The target was the PPOX class probable F420-dependent enzyme from Actinomycetes.

Target sequence: MSAPPSRVEAFLSGPQPATLTTLRPDGSPHVVPVRFTWDGPAGRARVLTRAPSRKARNLTFRQGGRAALCQAEGFRWVTLEGVATVSADPERVAEAARRYTERYGSPPPDPLDRVVIEIAVDRVMNLNL

Starting binder sequence: NKLYDDVDAEKIIKEAEAADLEEAKKILKKLQDRYIAALQFDDEQEEEIQKIYGPIFDELLKILEEKQ

In silico complex, binder last:
Amino acid sequence: MSAPPSRVEAFLSGPQPATLTTLRPDGSPHVVPVRFTWDGPAGRARVLTRAPSRKARNLTFRQGGRAALCQAEGFRWVTLEGVATVSADPERVAEAARRYTERYGSPPPDPLDRVVIEIAVDRVMNLNL
Amino acid sequence: NKLYDDVDAEKIIKEAEAADLEEAKKILKKLQDRYIAALQFDDEQEEEIQKIYGPIFDELLKILEEKQ
Repeated sequence: MSAPPSRVEAFLSGPQPATLTTLRPDGSPHVVPVRFTWDGPAGRARVLTRAPSRKARNLTFRQGGRAALCQAEGFRWVTLEGVATVSADPERVAEAARRYTERYGSPPPDPLDRVVIEIAVDRVMNLNL
Repeated sequence: NKLYDDVDAEKIIKEAEAADLEEAKKILKKLQDRYIAALQFDDEQEEEIQKIYGPIFDELLKILEEKQ
């Protein structure tokens, strides 16, 4: 399923933020800008946040919640969708932080309750890449 | 306290006023990056974060328009 290192990979290496969409328990959408990283070989996107954040709680209130990331620049865009999990595991958080630093050139915030949202991407949509 | 409590609006605005266009754009970009990080980690603090960052963005955008 992984795409080749391709126009999608090249577009996602750019520094522009994406939006992350999650659903609140009542089904209403929560949409906020995030920085994220894309692990093409693993088919996984990663978003660092804090455990009490709305986006993290939207994904833990029931098992199997989905999330979507959309990165757009004018008419060019990529959307990554999949089942998301939230992890406090130190190794997973550290990997996300290393990838964040590599992509953005500086380390992410490091609060004590830092967690990583991992999206097992099963749908990739894009245009004008 | 929070990711947004170290923002020095007066210093940022003074630096942007003194900068040429390209440097002012970099200052705006850095503030945008801080704003995104603040929202990403404290996404239920939107009103407080907006109160801090909003006026700075408004002023930076005016400064950039004047330099163009």

Every structure and binding effect described here came from computational prediction, and none was measured.

We begin with F to Y at position 41, in the binder's second helix, which ranked about level with the starting design. The phenylalanine had rested against the target's L48, T49, R50, P109, P111 and R114. Tyrosine kept those contacts and added a hydrogen bond to the backbone of P109, perhaps gaining no more than it cost to draw its hydroxyl out of water. The starting design remained our baseline, the best design so far.

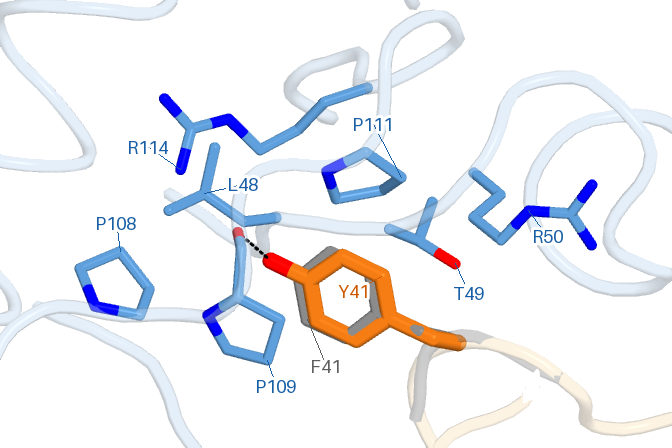
F to Y at position 41 near target L48, R50, P109 and P111, with the old side chain gray, the new one orange and target residues blue. Throughout, dashed lines are the polar contacts of just the one model drawn; the description keeps to bonds found in a majority of the models.

Next door, Q to E at position 40 was predicted to bind worse. The glutamine had packed against target V34 and R35 and hydrogen-bonded to the backbones of R35 and L48. Glutamate lost the L48 bond, and new contacts, including a hydrogen bond to target Y100, did not compensate. An amide can both donate and accept hydrogen bonds, whereas a carboxylate only accepts, so the site probably needed a donor.

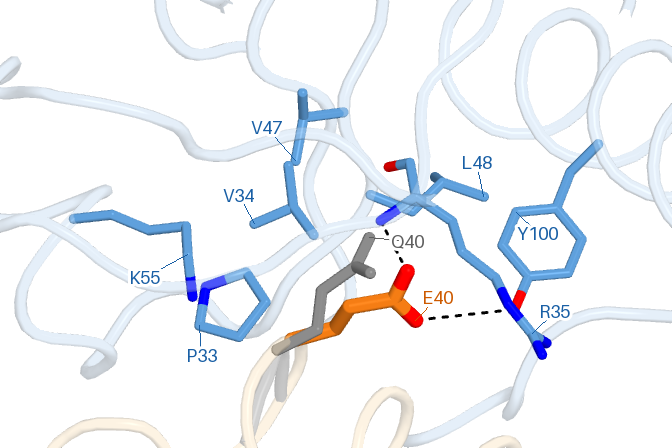
Q to E at position 40, with target V34, R35, L48 and Y100.

The next step combined F to Q at position 41 with D to W at position 43, and it ranked far lower. The complex could not be modelled reliably. In the baseline, the binder's loop residue D43 had sat against target H30, S53 and R54, hydrogen-bonded to the backbones of R54 and K55, and formed a salt bridge with K55. Tryptophan could not supply that charge, and glutamine offered less nonpolar surface than phenylalanine, so either mutation could have been responsible.

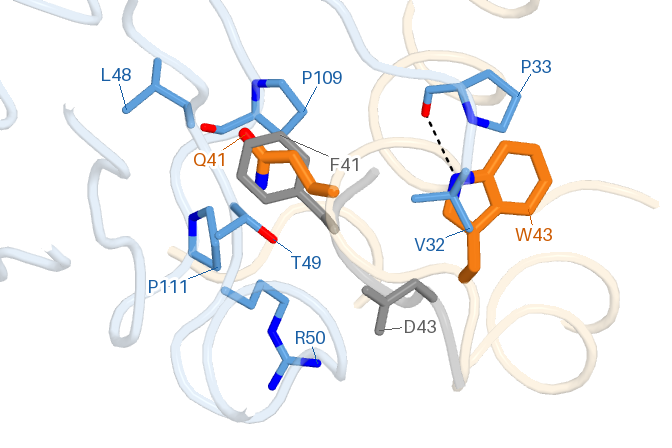
F to Q at position 41 and D to W at position 43, with target P33, L48, R50 and P109.

With D to N at position 6 and D to P at position 43, the binder was far less likely to bind, by the model. Again no dependable arrangement emerged. The binder's D6 had made no lasting target contact, which pointed toward position 43, although the pairing left this unproven. Proline would have removed the carboxylate and constrained the loop.

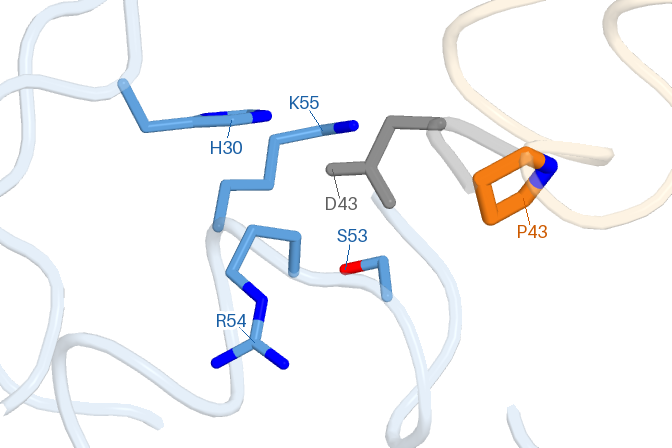
D to P at position 43, with target H30, S53, R54 and K55.

F to M at position 41 left the ranking essentially unchanged, and the baseline stood. Methionine kept the ring's contacts except for target R114, while the binder's L3 picked up target P111. Apparently a sizeable, mostly nonpolar side chain was enough here, aromatic or not.

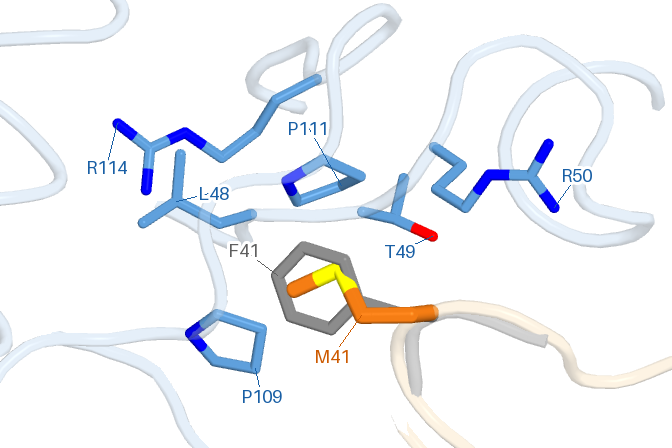
F to M at position 41, with target L48, R50, P109, P111 and R114.

E to D at position 44, in the binder's loop, outperformed the baseline in silico. Glutamate had formed salt bridges with target R54 and R57; aspartate instead paired with R50 and lay against S53. The binder also gained hydrogen bonds from the L39 backbone to target K55 and from E46 to target H30, while its D33 stopped packing against target R35. The benefit may have come from this wider resettling more than from side-chain length itself. This design became the baseline.

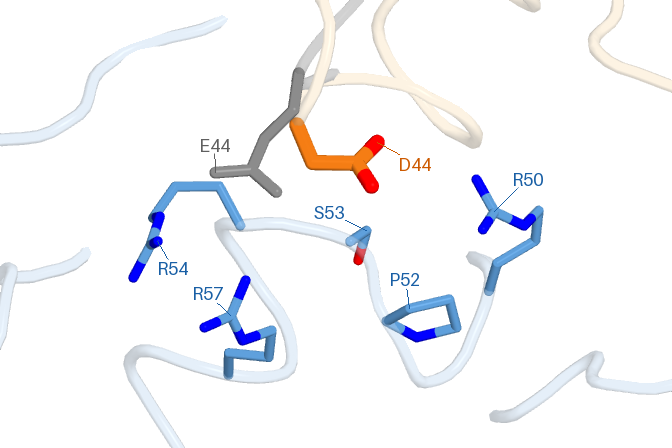
E to D at position 44, with target R50, S53, R54 and R57.

Then came D to Y at position 43, predicted to bind far worse. No trustworthy complex was obtained, and this time the mutation stood alone. A bulky neutral ring probably could not replace a small carboxylate that engaged both the backbone and the positive charge of the target's R54–K55 stretch.

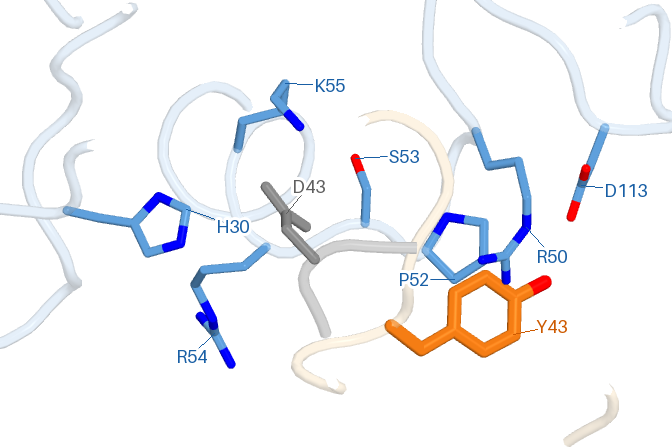
D to Y at position 43, laid onto the earlier design's pose, with target H30, S53, R54 and K55.

The same exchange one residue earlier, D to Y at position 42, ranked higher and was carried forward. Aspartate had made a salt bridge with target R50, and tyrosine packed against that arginine instead. Aromatic rings often lie favorably along arginine side chains, and with the binder's D44 already pairing with R50, another acid may have been worth less than a ring.

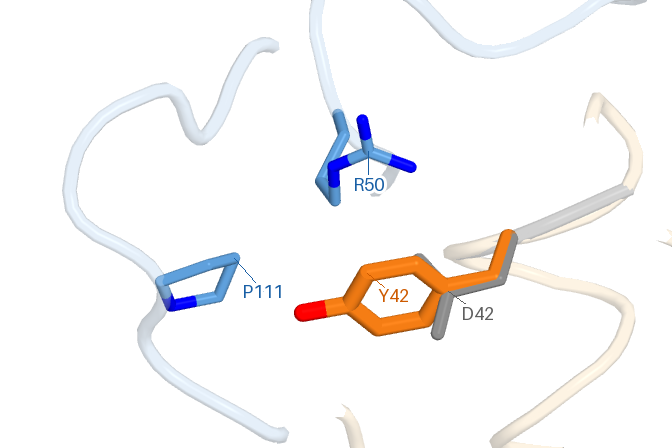
D to Y at position 42, with target R50 and P111.

L to E at position 61, in the binder's third helix, made no appreciable difference in silico and was not kept. Neither residue held a contact with the target, which plausibly explained the indifference.

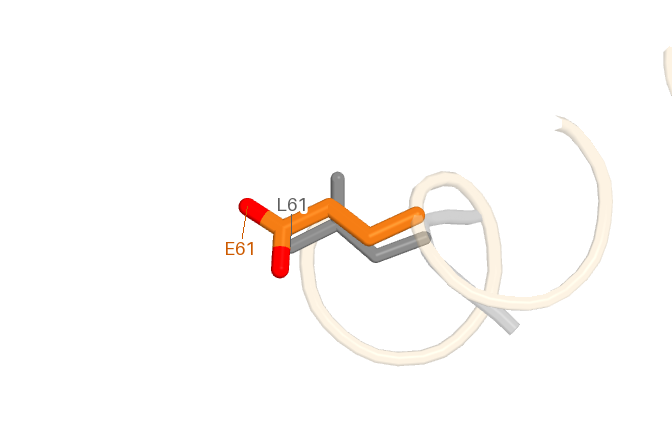
L to E at position 61, with no target residue near enough to draw.

On the current baseline, F to Y at position 41 again ranked about the same. Both rings met the same target residues, and both kept a backbone hydrogen bond to target R50. The hydroxyl made no bond to P109 this time, and phenylalanine stayed.

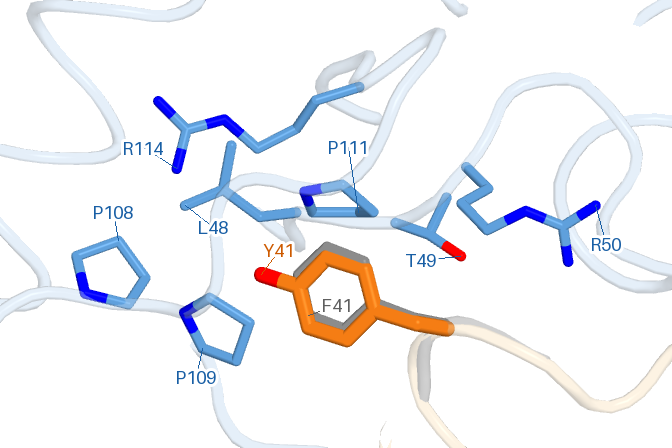
F to Y at position 41, with target L48, R50, P109 and P111.

Pairing I to T at position 12 with L to I at position 39 gave a design about as likely to bind, by the model. Position 12, in the binder's first helix, stayed clear of the target. Isoleucine 39 kept leucine's contact with target P33 and added V32, while the binder's D44 lost touch with target P52. These small shifts brought no net gain, and neither mutation was retained.

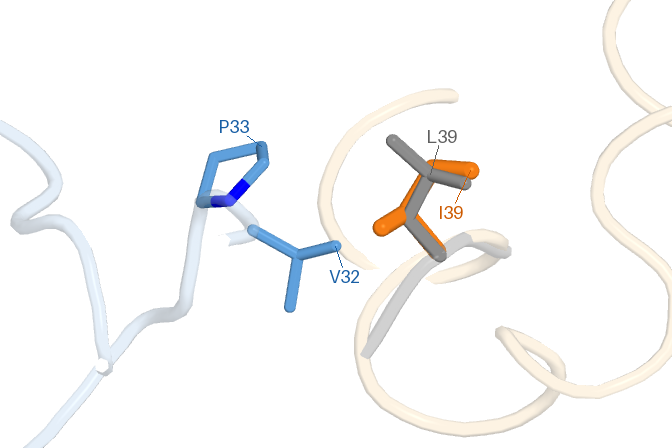
L to I at position 39, with target V32 and P33.

L to F at position 3, together with Q to E at position 40, underperformed in silico. Phenylalanine lay against target P109, as leucine had. Glutamate gained a salt bridge with target R35 but once more lost the hydrogen bond to the L48 backbone. Given its earlier result alone, glutamate was the likelier cause.

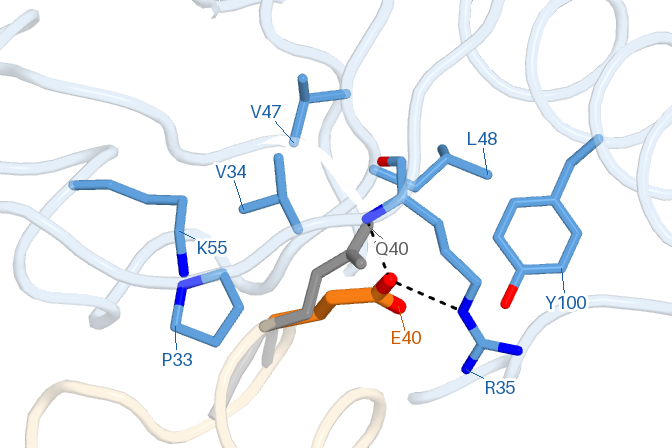
Q to E at position 40, with target V34, R35 and L48.

When we look at Y to Q at position 42, the design ranked lower. Glutamine only grazed target R50, where tyrosine had packed against it, and the binder's D43 lost its packing against target K55. This suggested that tyrosine's advantage came from its ring, beyond merely removing a charge.

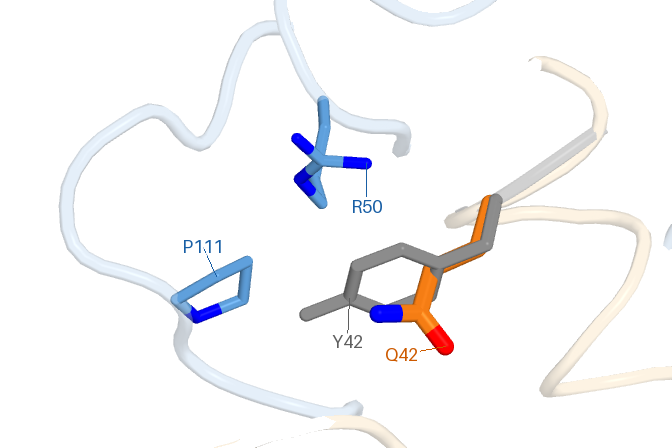
Y to Q at position 42, with target R50 and P111.

A to V at position 37 with Q to F at position 40 was predicted to bind far worse. Valine pressed against target P109, which alanine had hardly reached. Phenylalanine added packing on target P33 but could not make glutamine's side-chain hydrogen bonds to the R35 and L48 backbones. The binder's D33 also lost its salt bridge with target R35, and its I36 left target P17. Losing the amide was a plausible cause, though valine's share could not be separated.

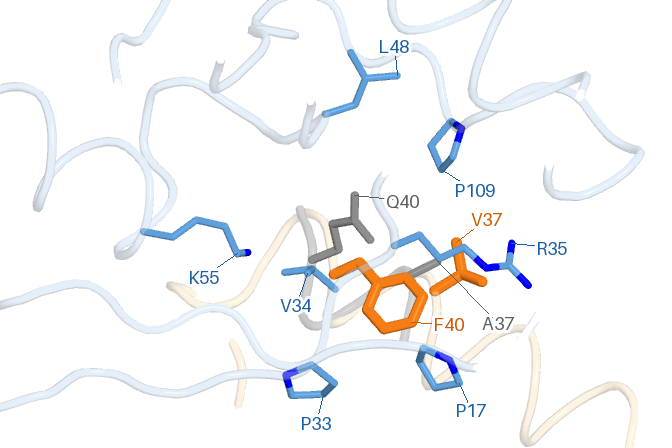
A to V at position 37 and Q to F at position 40, with target P33, R35, L48 and P109.

D to E at position 43 made the binder less likely to bind, by the model. Glutamate kept the salt bridge with target K55 but lost the hydrogen bond to its backbone and the packing against H30 and K55. The binder's L39 also lost its contacts with target P33 and K55. Charge alone was evidently insufficient, and the site seemed to require aspartate's shorter reach.

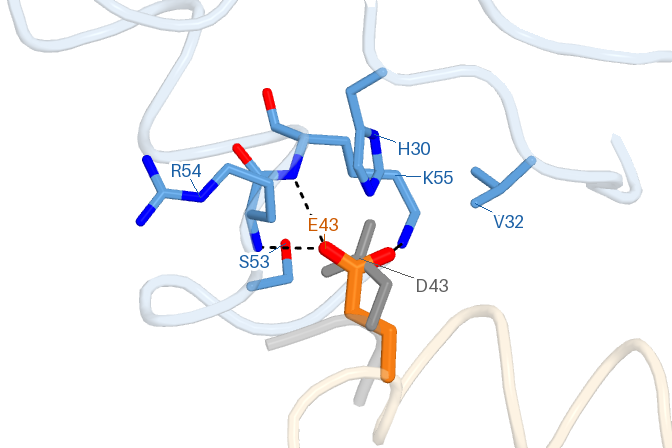
D to E at position 43, with target H30, S53, R54 and K55.

L to M at position 39, combined with D to E at position 44, ranked higher and became the baseline. Methionine kept leucine's contacts and added target V32. The restored glutamate lost target P52 but stayed with R50 and S53, without returning to R54 and R57, so pairing with R50 did not require aspartate. Isoleucine had also reached V32 with no predicted gain, so the contacts did not fully explain this result, and neither mutation could take the credit alone.

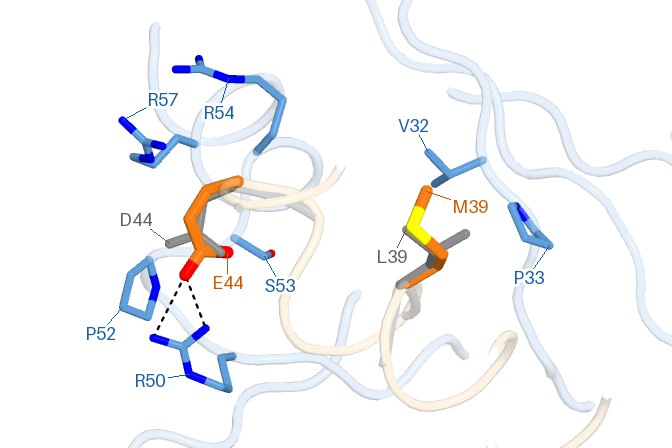
L to M at position 39 and D to E at position 44, with target V32, P33, R50 and S53.

That design was the best overall and was predicted to bind far better than the start, with a confidently modelled interface. It differed only by L to M at position 39 and D to Y at position 42, since position 44 had returned to glutamate.

Final binder sequence: NKLYDDVDAEKIIKEAEAADLEEAKKILKKLQDRYIAAMQFYDEQEEEIQKIYGPIFDELLKILEEKQ

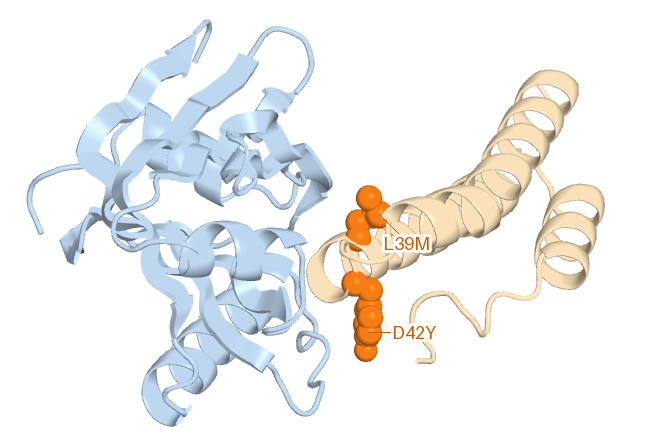
The final complex, with the target pale blue, the binder pale orange and side chains that differ from the start as orange spheres.

So what did this target want? The predictions favored an interface centered on binder positions 39 to 44. The most demanding were 40, where a glutamine amide bonded to the target's R35 and L48 backbones, and 43, where a short aspartate engaged R54 and K55. Position 41 suited a large, mostly nonpolar side chain against the target's L48 and nearby prolines, and position 42 suited an aromatic ring on target R50. The best design also had methionine at 39, over target V32 and P33, and an acid at 44, paired with R50.

The predictions argued against glutamate or phenylalanine at 40, glutamine at 42, and any of the tested replacements at 43. Above all, they discouraged trading hydrogen bonds to the target's backbone for extra charge or bulk.